Q: What are the two sequences?

A: The target, an IDEAL domain-containing protein from Alkalihalophilus, possibly just one domain of it: MVHIHTYFILDKPKKTETVELSHLTKTEIDVIKHQPVFPGYIEIIHNDQLILGKRYQDSVDHFWLNLIDGLEKLKRTGAYSIDFLYQPLRLQLLINDTRLSLSILHDETCIESWDLPKEQAIISMLHAAEEFMALINQDTFTLFQSEIGSIQQKLTDLNTFYKT

The starting design, a 90-residue minibinder: MTGDELLDFILEIVEARGPGVESVEHRLYTDDDGSDVLELTYVSDGYDYFIRLIVHPDGSVTASVKSNSPNVNVNALAKYFRNRVRRKND

A model of the two together, with the target as the first chain:
């Protein structure tokens, strides 16, 4: 099974903490609203293997919005890439038949890669993207409000596209 | 969207992503082919940023970013802005 979690890195008065999205409290959501960026990372777990994780932290809003924009292209062409904002890295996604390959590239050199069952991975990515969208769809996150309709329509289309 | 709506949207994003944003200046114009062009400069965390966004008459969006920051991937940031504008324009 493929499990995907989104972690936020929060600057609290006493120390910096990481909190998984589903465990955010109302107070912690208020911290995220007032941070200049959404620092965090994505963690994928498959057969007890940890994929991505804290080593590959960046901006989680950039990651999810970029992935939502690109999942249709991934199905049509078999390839999609996400450039990190704050690291000199690129996440490359490649479909090979029933497998999805994830690779971290530095200056076009693959420095780490993982292999996942494609359908499970995509379904889990869509679920995790919906969890992220539920967070930013709250009235207090005004930064994305003009885009919510477009993003939600894309997710709806992707769920239909990948379920059939 | 109008050029003024484009400016307001980009300023909102820039200021939300960097509370230490300073020295914001912009130039907004329509070029000869009818494209709306926004050029925005600012300082964030002591580094200079220049963003150029073009909304073409067919609705497509072109973006570029320059910065002297060693901590930002300017191509990724340009794609980020392009996609934000495209989604707002949808």
């Amino acid at each position: 099974m493929v499990h995907i979690h989104t972690y936020f890195i929060l600057d609290k008065p006493k120390k910096t903490e990481t909190v998984e999205l589903s465990h955010l409290t109302k107070t912690e959501i208020d911290v995220i609203k007032h941070q200049p960026v959404f620092p965090g990372y994505i963690e994928i777990i498959h057969n007890d293997q940890l994929i991505l994780g804290k080593r590959y932290q960046d901006s989680v809003d950039h990651f999810w919005l970029n992935l939502i924009d690109g999942l249709e292209k991934l199905k049509r062409t078999g390839a999609y890439s996400i450039d990190f904002l704050y690291q000199p890295l690129r996440l490359q996604l490649l479909i090979n038949d029933t497998r999805l390959s994830l690779s971290i590239l530095h200056d076009e050199t693959c420095i780490e890669s993982w292999d996942l069952p494609k359908e499970q991975a995509i379904i889990s990515m869509l679920h995790a993207a919906e969890e992220f969208m539920a967070l930013i769809n709250q009235d207090t996150f005004t930064l994305f409000q003009s885009e919510i309709g477009s993003i939600q329509q894309k997710l709806t289309d992707l769920n239909t596209f990948y379920k059939t | 969207m109008t050029g003024d709506e484009l400016l307001d949207f980009i300023l909102e994003i820039v200021e939300a992503r960097g509370p230490g944003v300073e020295s914001v200046e912009h130039r907004l114009y329509t070029d000869d082919d009818g494209s709306d062009v926004l050029e925005l400069t600012y300082v964030s965390d002591g580094y200079d940023y220049f963003i150029r966004l073009i909304v073409h008459p067919d609705g497509s969006v072109t973006a570029s970013v320059k910065s002297n920051s060693p901590n930002v991937n300017v191509n990724a940031l340009a794609k980020y802005f392009r996609n934000r504008v495209r989604r707002k324009n949808d």

Q: Where does it sit?

A: Two binder helices and nearby loops meet a target surface with hydrophobic residues such as V37, L85 and L143, and acidic ones such as D61, D69 and E147. Every structure and outcome here is predicted, not measured in a lab.

Q: True or false: swapping the binder's F9 for alanine, F9A, would boost predicted affinity.

A: False; it drops sharply. F9, in the first helix, only grazes target S146 and E147, yet without it the binder has no reliable placement. The ring may support the binder's own fold.

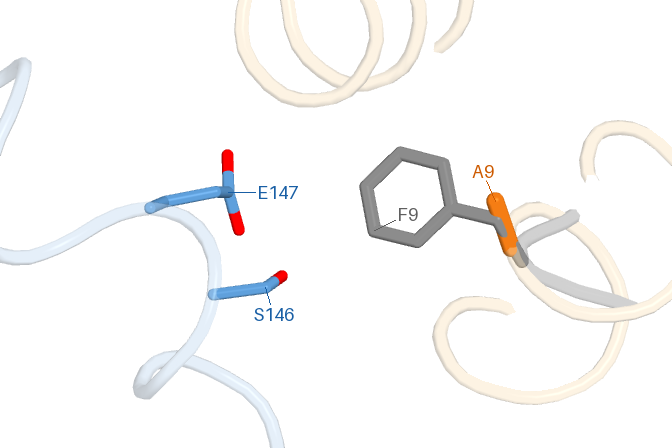
F9A near target S146 and E147, with the old side chain gray, the new one orange and target residues blue. The close-ups each come from a single predicted structure, whose polar contacts are dashed; the text follows the consensus of the predictions, so the two can differ.

Q: Tell me whether F9E with R87L leaves predicted binding better or worse than the incumbent, the best design so far.

A: Far worse, with no dependable pose. Binder R87, in the second helix, lies against target L65 and I151 and forms salt bridges with D69 and E147. Leucine cannot pair with those acids, but F9 loses its ring too, so either swap could be responsible.

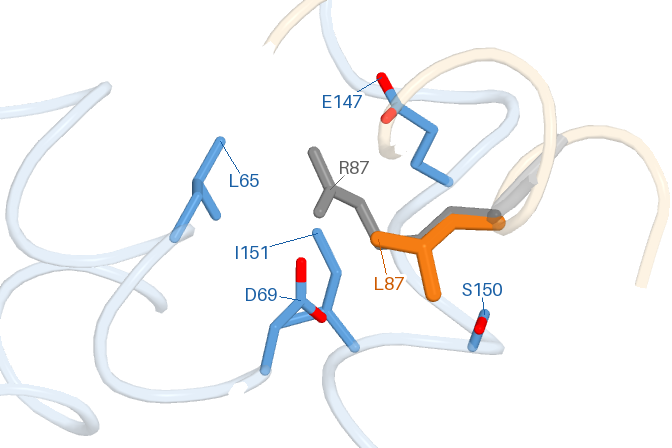
R87L laid onto the earlier pose, with target L65, D69, E147 and I151.

Q: Does N73H make this a weaker binder in the model?

A: Yes, weaker, and its placement becomes uncertain. The binder's loop residue N73 hydrogen-bonds to the backbone of target F84 and pairs backbone to backbone with L85. A bulkier histidine probably fits that arrangement poorly.

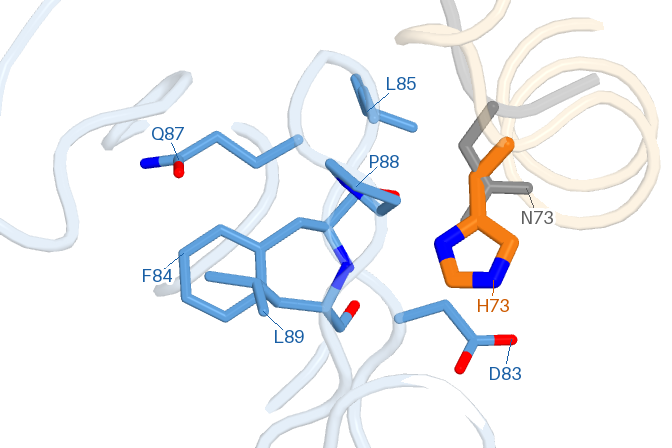
N73H beside target D83, F84 and L85.

Q: True or false: F9E with A16T would raise the computed affinity.

A: False; it falls steeply, and no clear pose emerges. Binder A16, in the first helix, rests on target L143. Threonine brings a hydroxyl to that nonpolar contact, but its effect can't be separated from replacing F9 with a charge.

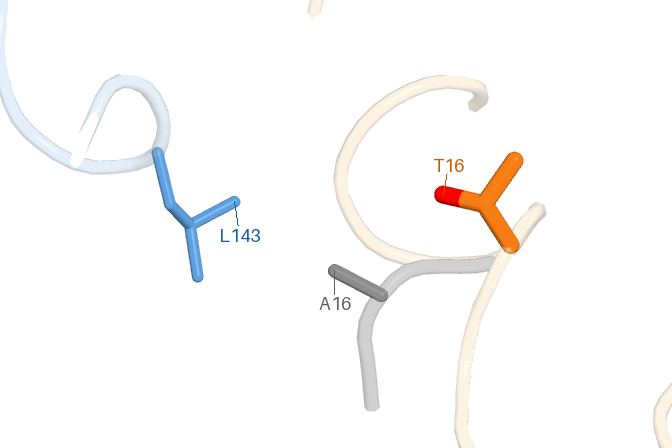
A16T laid onto the earlier pose, with target L143.

Q: Is predicted binding better or worse with I10V?

A: Worse. Neither side chain at this first-helix position touches the target steadily. Binder R17 trades its bonds to target P36, S59 and D61 for a hydrogen bond to Y86. Trimming a methyl may alter the binder's internal packing, though the contacts don't establish that.

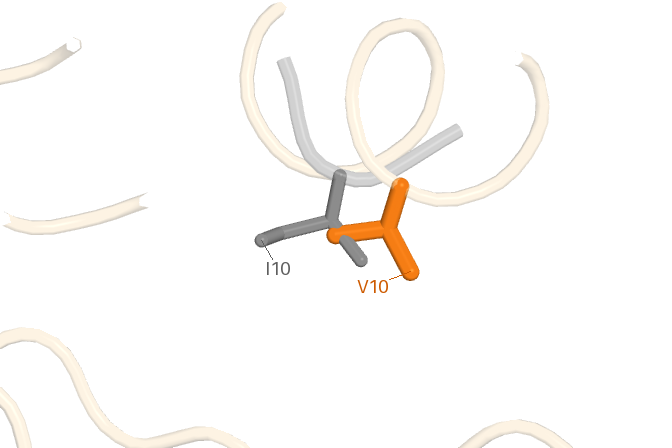
I10V, with no target residue close enough to draw.

Q: Does I13F weaken the modelled binding?

A: Yes, greatly. Binder I13, also in the first helix, just brushes target L143, and the variant finds no convincing pose. There may be too little room for a rigid ring.

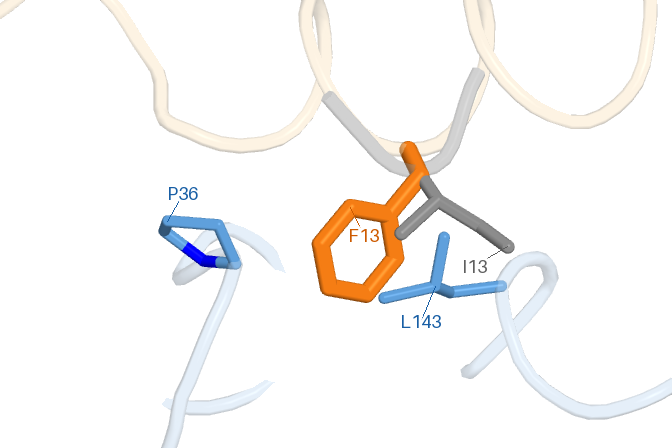
I13F near target P36 and L143.

Q: True or false: F9M with R86K would improve predicted affinity.

A: False; it goes far down, and the placement is unreliable. Methionine stays hydrophobic, and lysine keeps the charge that binder R86, in the second helix, offers target D69. Shape may therefore matter, though at which position is unresolved.

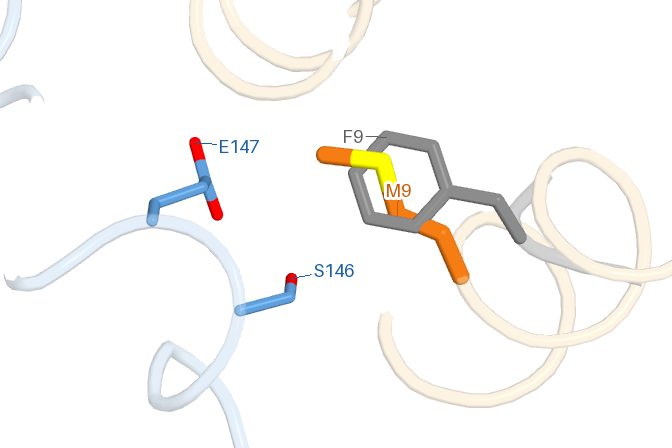
F9M near target S146 and E147.

Q: Tell me how A76I with R87L compares with the incumbent.

A: Predicted binding is far worse, without a settled pose. Binder A76, in the second helix, nestles against target D83 and L85, where isoleucine might be crowded. R87L again removes the charge facing the target's acids, so neither swap can be singled out.

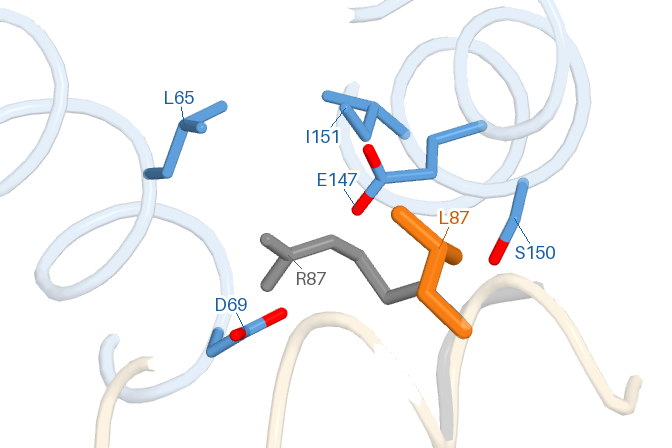
R87L laid onto the earlier pose, beside target L65, D69 and E147.

Q: Do V72F and R84H make a weaker binder in the prediction?

A: Yes, much weaker, with no trustworthy placement. Binder V72, in a loop, leans on target Y86. Binder R84, in the second helix, touches target F144, hydrogen-bonds to L143's backbone and forms a salt bridge with E147. Added bulk at the first position or lost reach at the second could explain it.

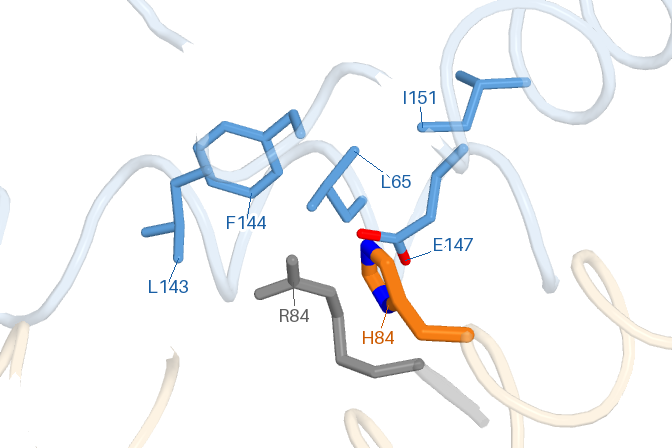
R84H laid onto the earlier pose, with target L143, F144 and E147.

Q: True or false: Y80V with R87Y would boost the expected affinity.

A: False; it plunges, and the pose is left undefined. Binder Y80, in the second helix, lies against target H62 and hydrogen-bonds to D61. Valine lacks both ring and hydroxyl, while tyrosine cannot replace R87's salt bridges. Both losses may contribute.

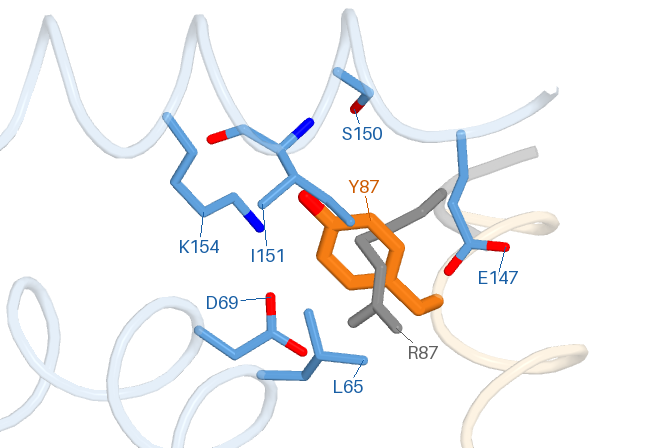
R87Y among target L65, D69, E147 and I151.

Q: Does D90T leave predicted binding better or worse?

A: Worse. The binder's terminal residue only skims target S150, before and after. Binder R17 rearranges as it does with I10V, but the local contacts don't explain the decline.

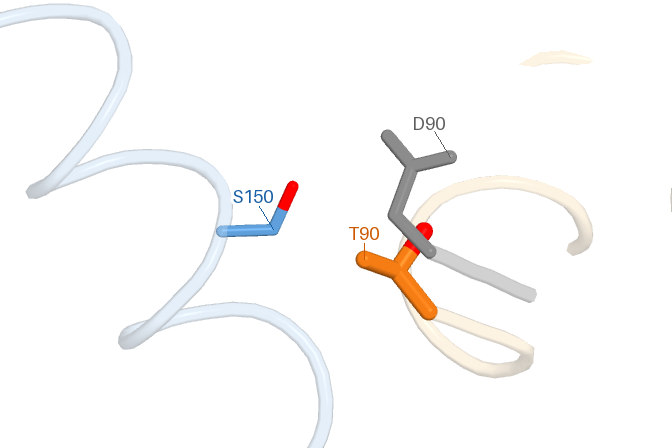
D90T near target S150.

Q: Does N83D weaken binding in the model?

A: No, it strengthens it, and this becomes the incumbent. Binder N83, in the second helix, hardly reaches target D69, and aspartate puts a like charge close by, which would normally repel. Binder R17 gains contact with target F38 and loses hydrogen bonds to P36 and S59. None of that clearly explains the gain.

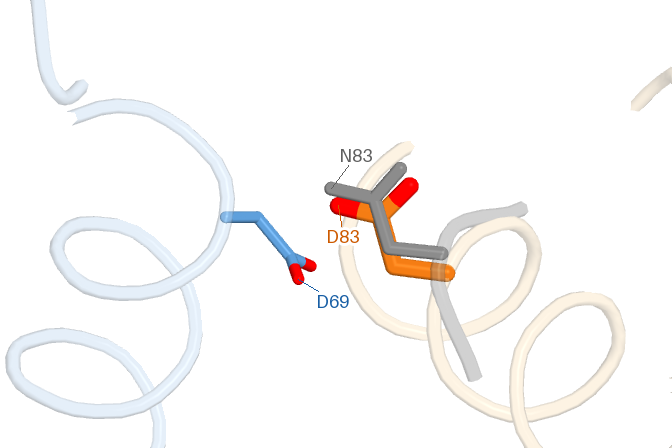
The binder's N83D beside target D69.

Q: True or false: adding A76R and R84Y would lift predicted affinity.

A: False; it drops heavily, with no credible pose. Arginine could in principle pair with target D83, but may be too large for binder A76's spot. Tyrosine also removes the charge that binder R84 presents to target E147, so the cause is ambiguous.

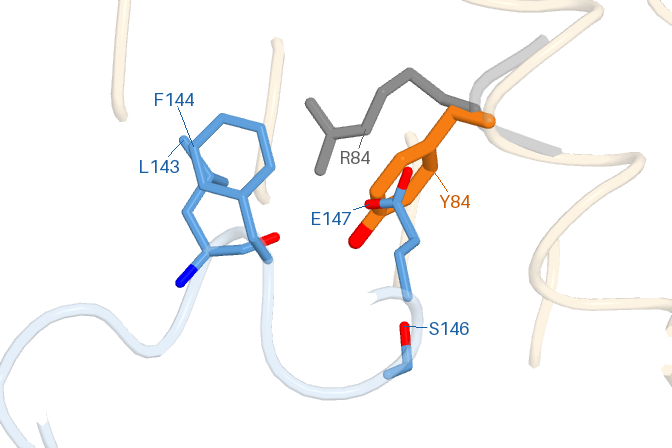
R84Y laid onto the earlier pose, with target L143, F144, S146 and E147.

Q: Tell me whether E12A with G18Q binds better or worse than the incumbent.

A: Better, by prediction, and both swaps carry forward. Binder E12, in the first helix, presses on target L143, which alanine only grazes. Position 18, in the following loop, stays marginal to target P36. Binder F9 and A16 gain contact with target E147 and L143 respectively, while R17 gives up target V37 and D61 and bonds to Q35's backbone. Removing a charge beside a leucine may help, but neither swap is tested alone.

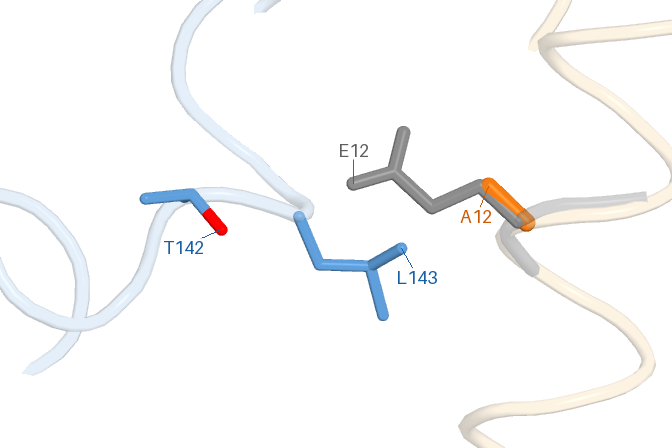
E12A beside target T142 and L143.

Q: Do A16I and R84Q make the modelled binding weaker?

A: No, far stronger, and both join the incumbent. The pose shifts. Where binder A16 touched target L143, isoleucine now covers Q35, P36, V37 and P39. Binder Q84 hydrogen-bonds to target P36's backbone, replacing arginine's contacts with L143, F144 and E147. Binder F9 and A12 also settle against P36, and F9 against L143. Burying this largely nonpolar patch plausibly helps, though the credit belongs to the pair.

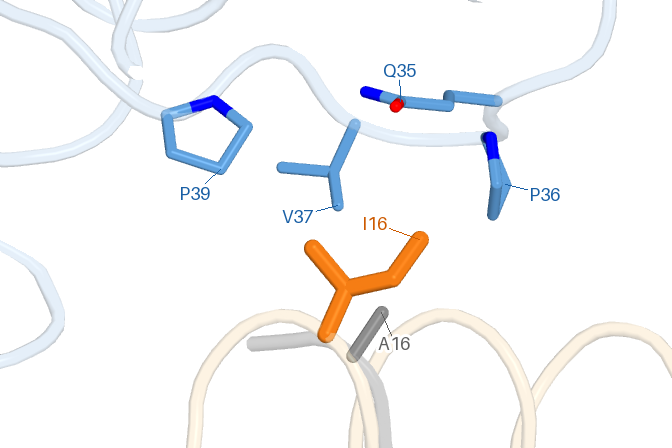
A16I with target Q35, P36, V37 and P39, the old binder laid onto the new pose.

Q: True or false: A76V would boost computed affinity.

A: False; it goes down a long way. Binder A76 now lightly touches target D83, F84 and L85. Valine presses on D83, while binder N73 loses its hydrogen bonds to target F84 and L85, and binder R17 loses its bond to Q57. The branched side chain probably props the surfaces apart, which also fits the poor results for variants with isoleucine or arginine here.

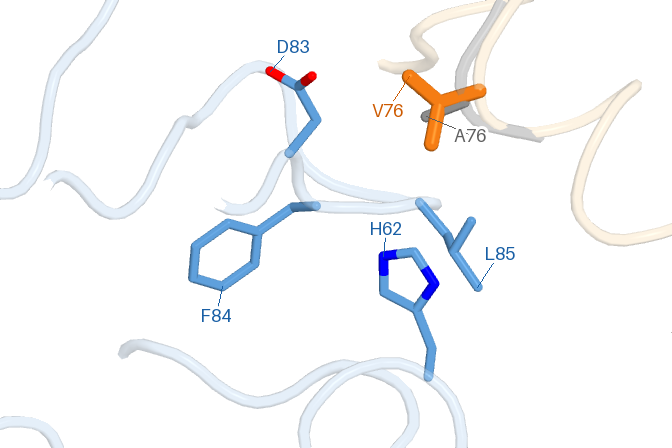
A76V against target H62, D83, F84 and L85.

Q: Is predicted binding better or worse with Y80E and Q84E?

A: Far worse, and the binder has no firm placement. Binder Y80 now contacts target V37, H62 and L85 and still hydrogen-bonds to D61. Glutamate loses the ring and would face that acid. At binder position 84, it also cannot donate glutamine's hydrogen bond to target P36's backbone. Either could be costly.

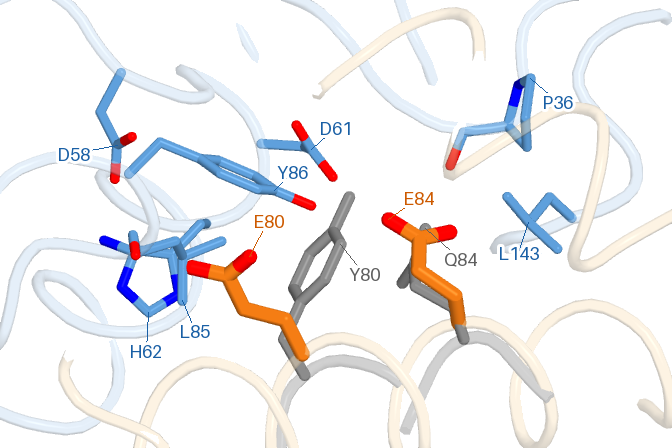
Y80E and Q84E laid onto the earlier pose, with target P36, D58, D61, H62 and L85.

Q: Which design comes out best?

A: The incumbent from round 15, carrying E12A, A16I, G18Q, N83D and R84Q. It has a confidently modelled interface and is predicted to bind far better than the start.

Its sequence: MTGDELLDFILAIVEIRQPGVESVEHRLYTDDDGSDVLELTYVSDGYDYFIRLIVHPDGSVTASVKSNSPNVNVNALAKYFRDQVRRKND

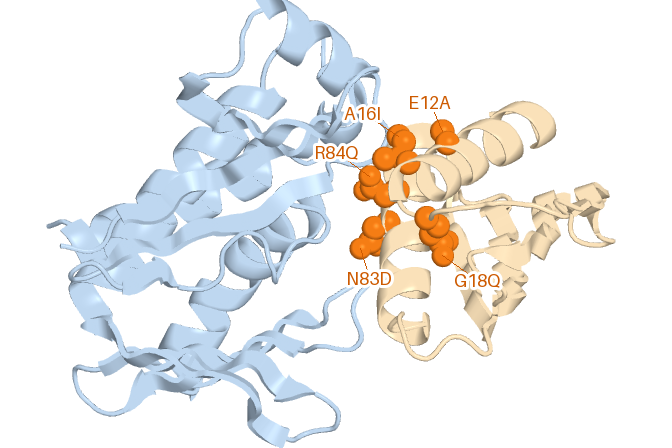
The final complex, with the target pale blue, the binder pale orange and side chains that differ from the start as orange spheres.

Q: What does this target want from a binder?

A: The predictions favor nonpolar cover for the target's P36 and V37 patch, supplied by binder F9, A12, I13 and I16, with Q84 bonding to the backbone there. Around target L85 and Y86, they favor the binder's hydrophobic V72 and L77, asparagine at 73 for backbone hydrogen bonds, and a small alanine at 76. Binder Y80 offers a ring to target H62 and L85 and a hydroxyl to D61. Arginines meet the acids: binder R17 pairs with target D58, and R86 and R87 with E147.

They disfavor stripping the ring from binder position 9, shortening I10, or enlarging 13, 73 or 76. Replacing Y80 or R87 also looks risky, though that evidence comes only from paired swaps. Even positions that hardly meet the target, such as 10 and 90, can change predicted binding.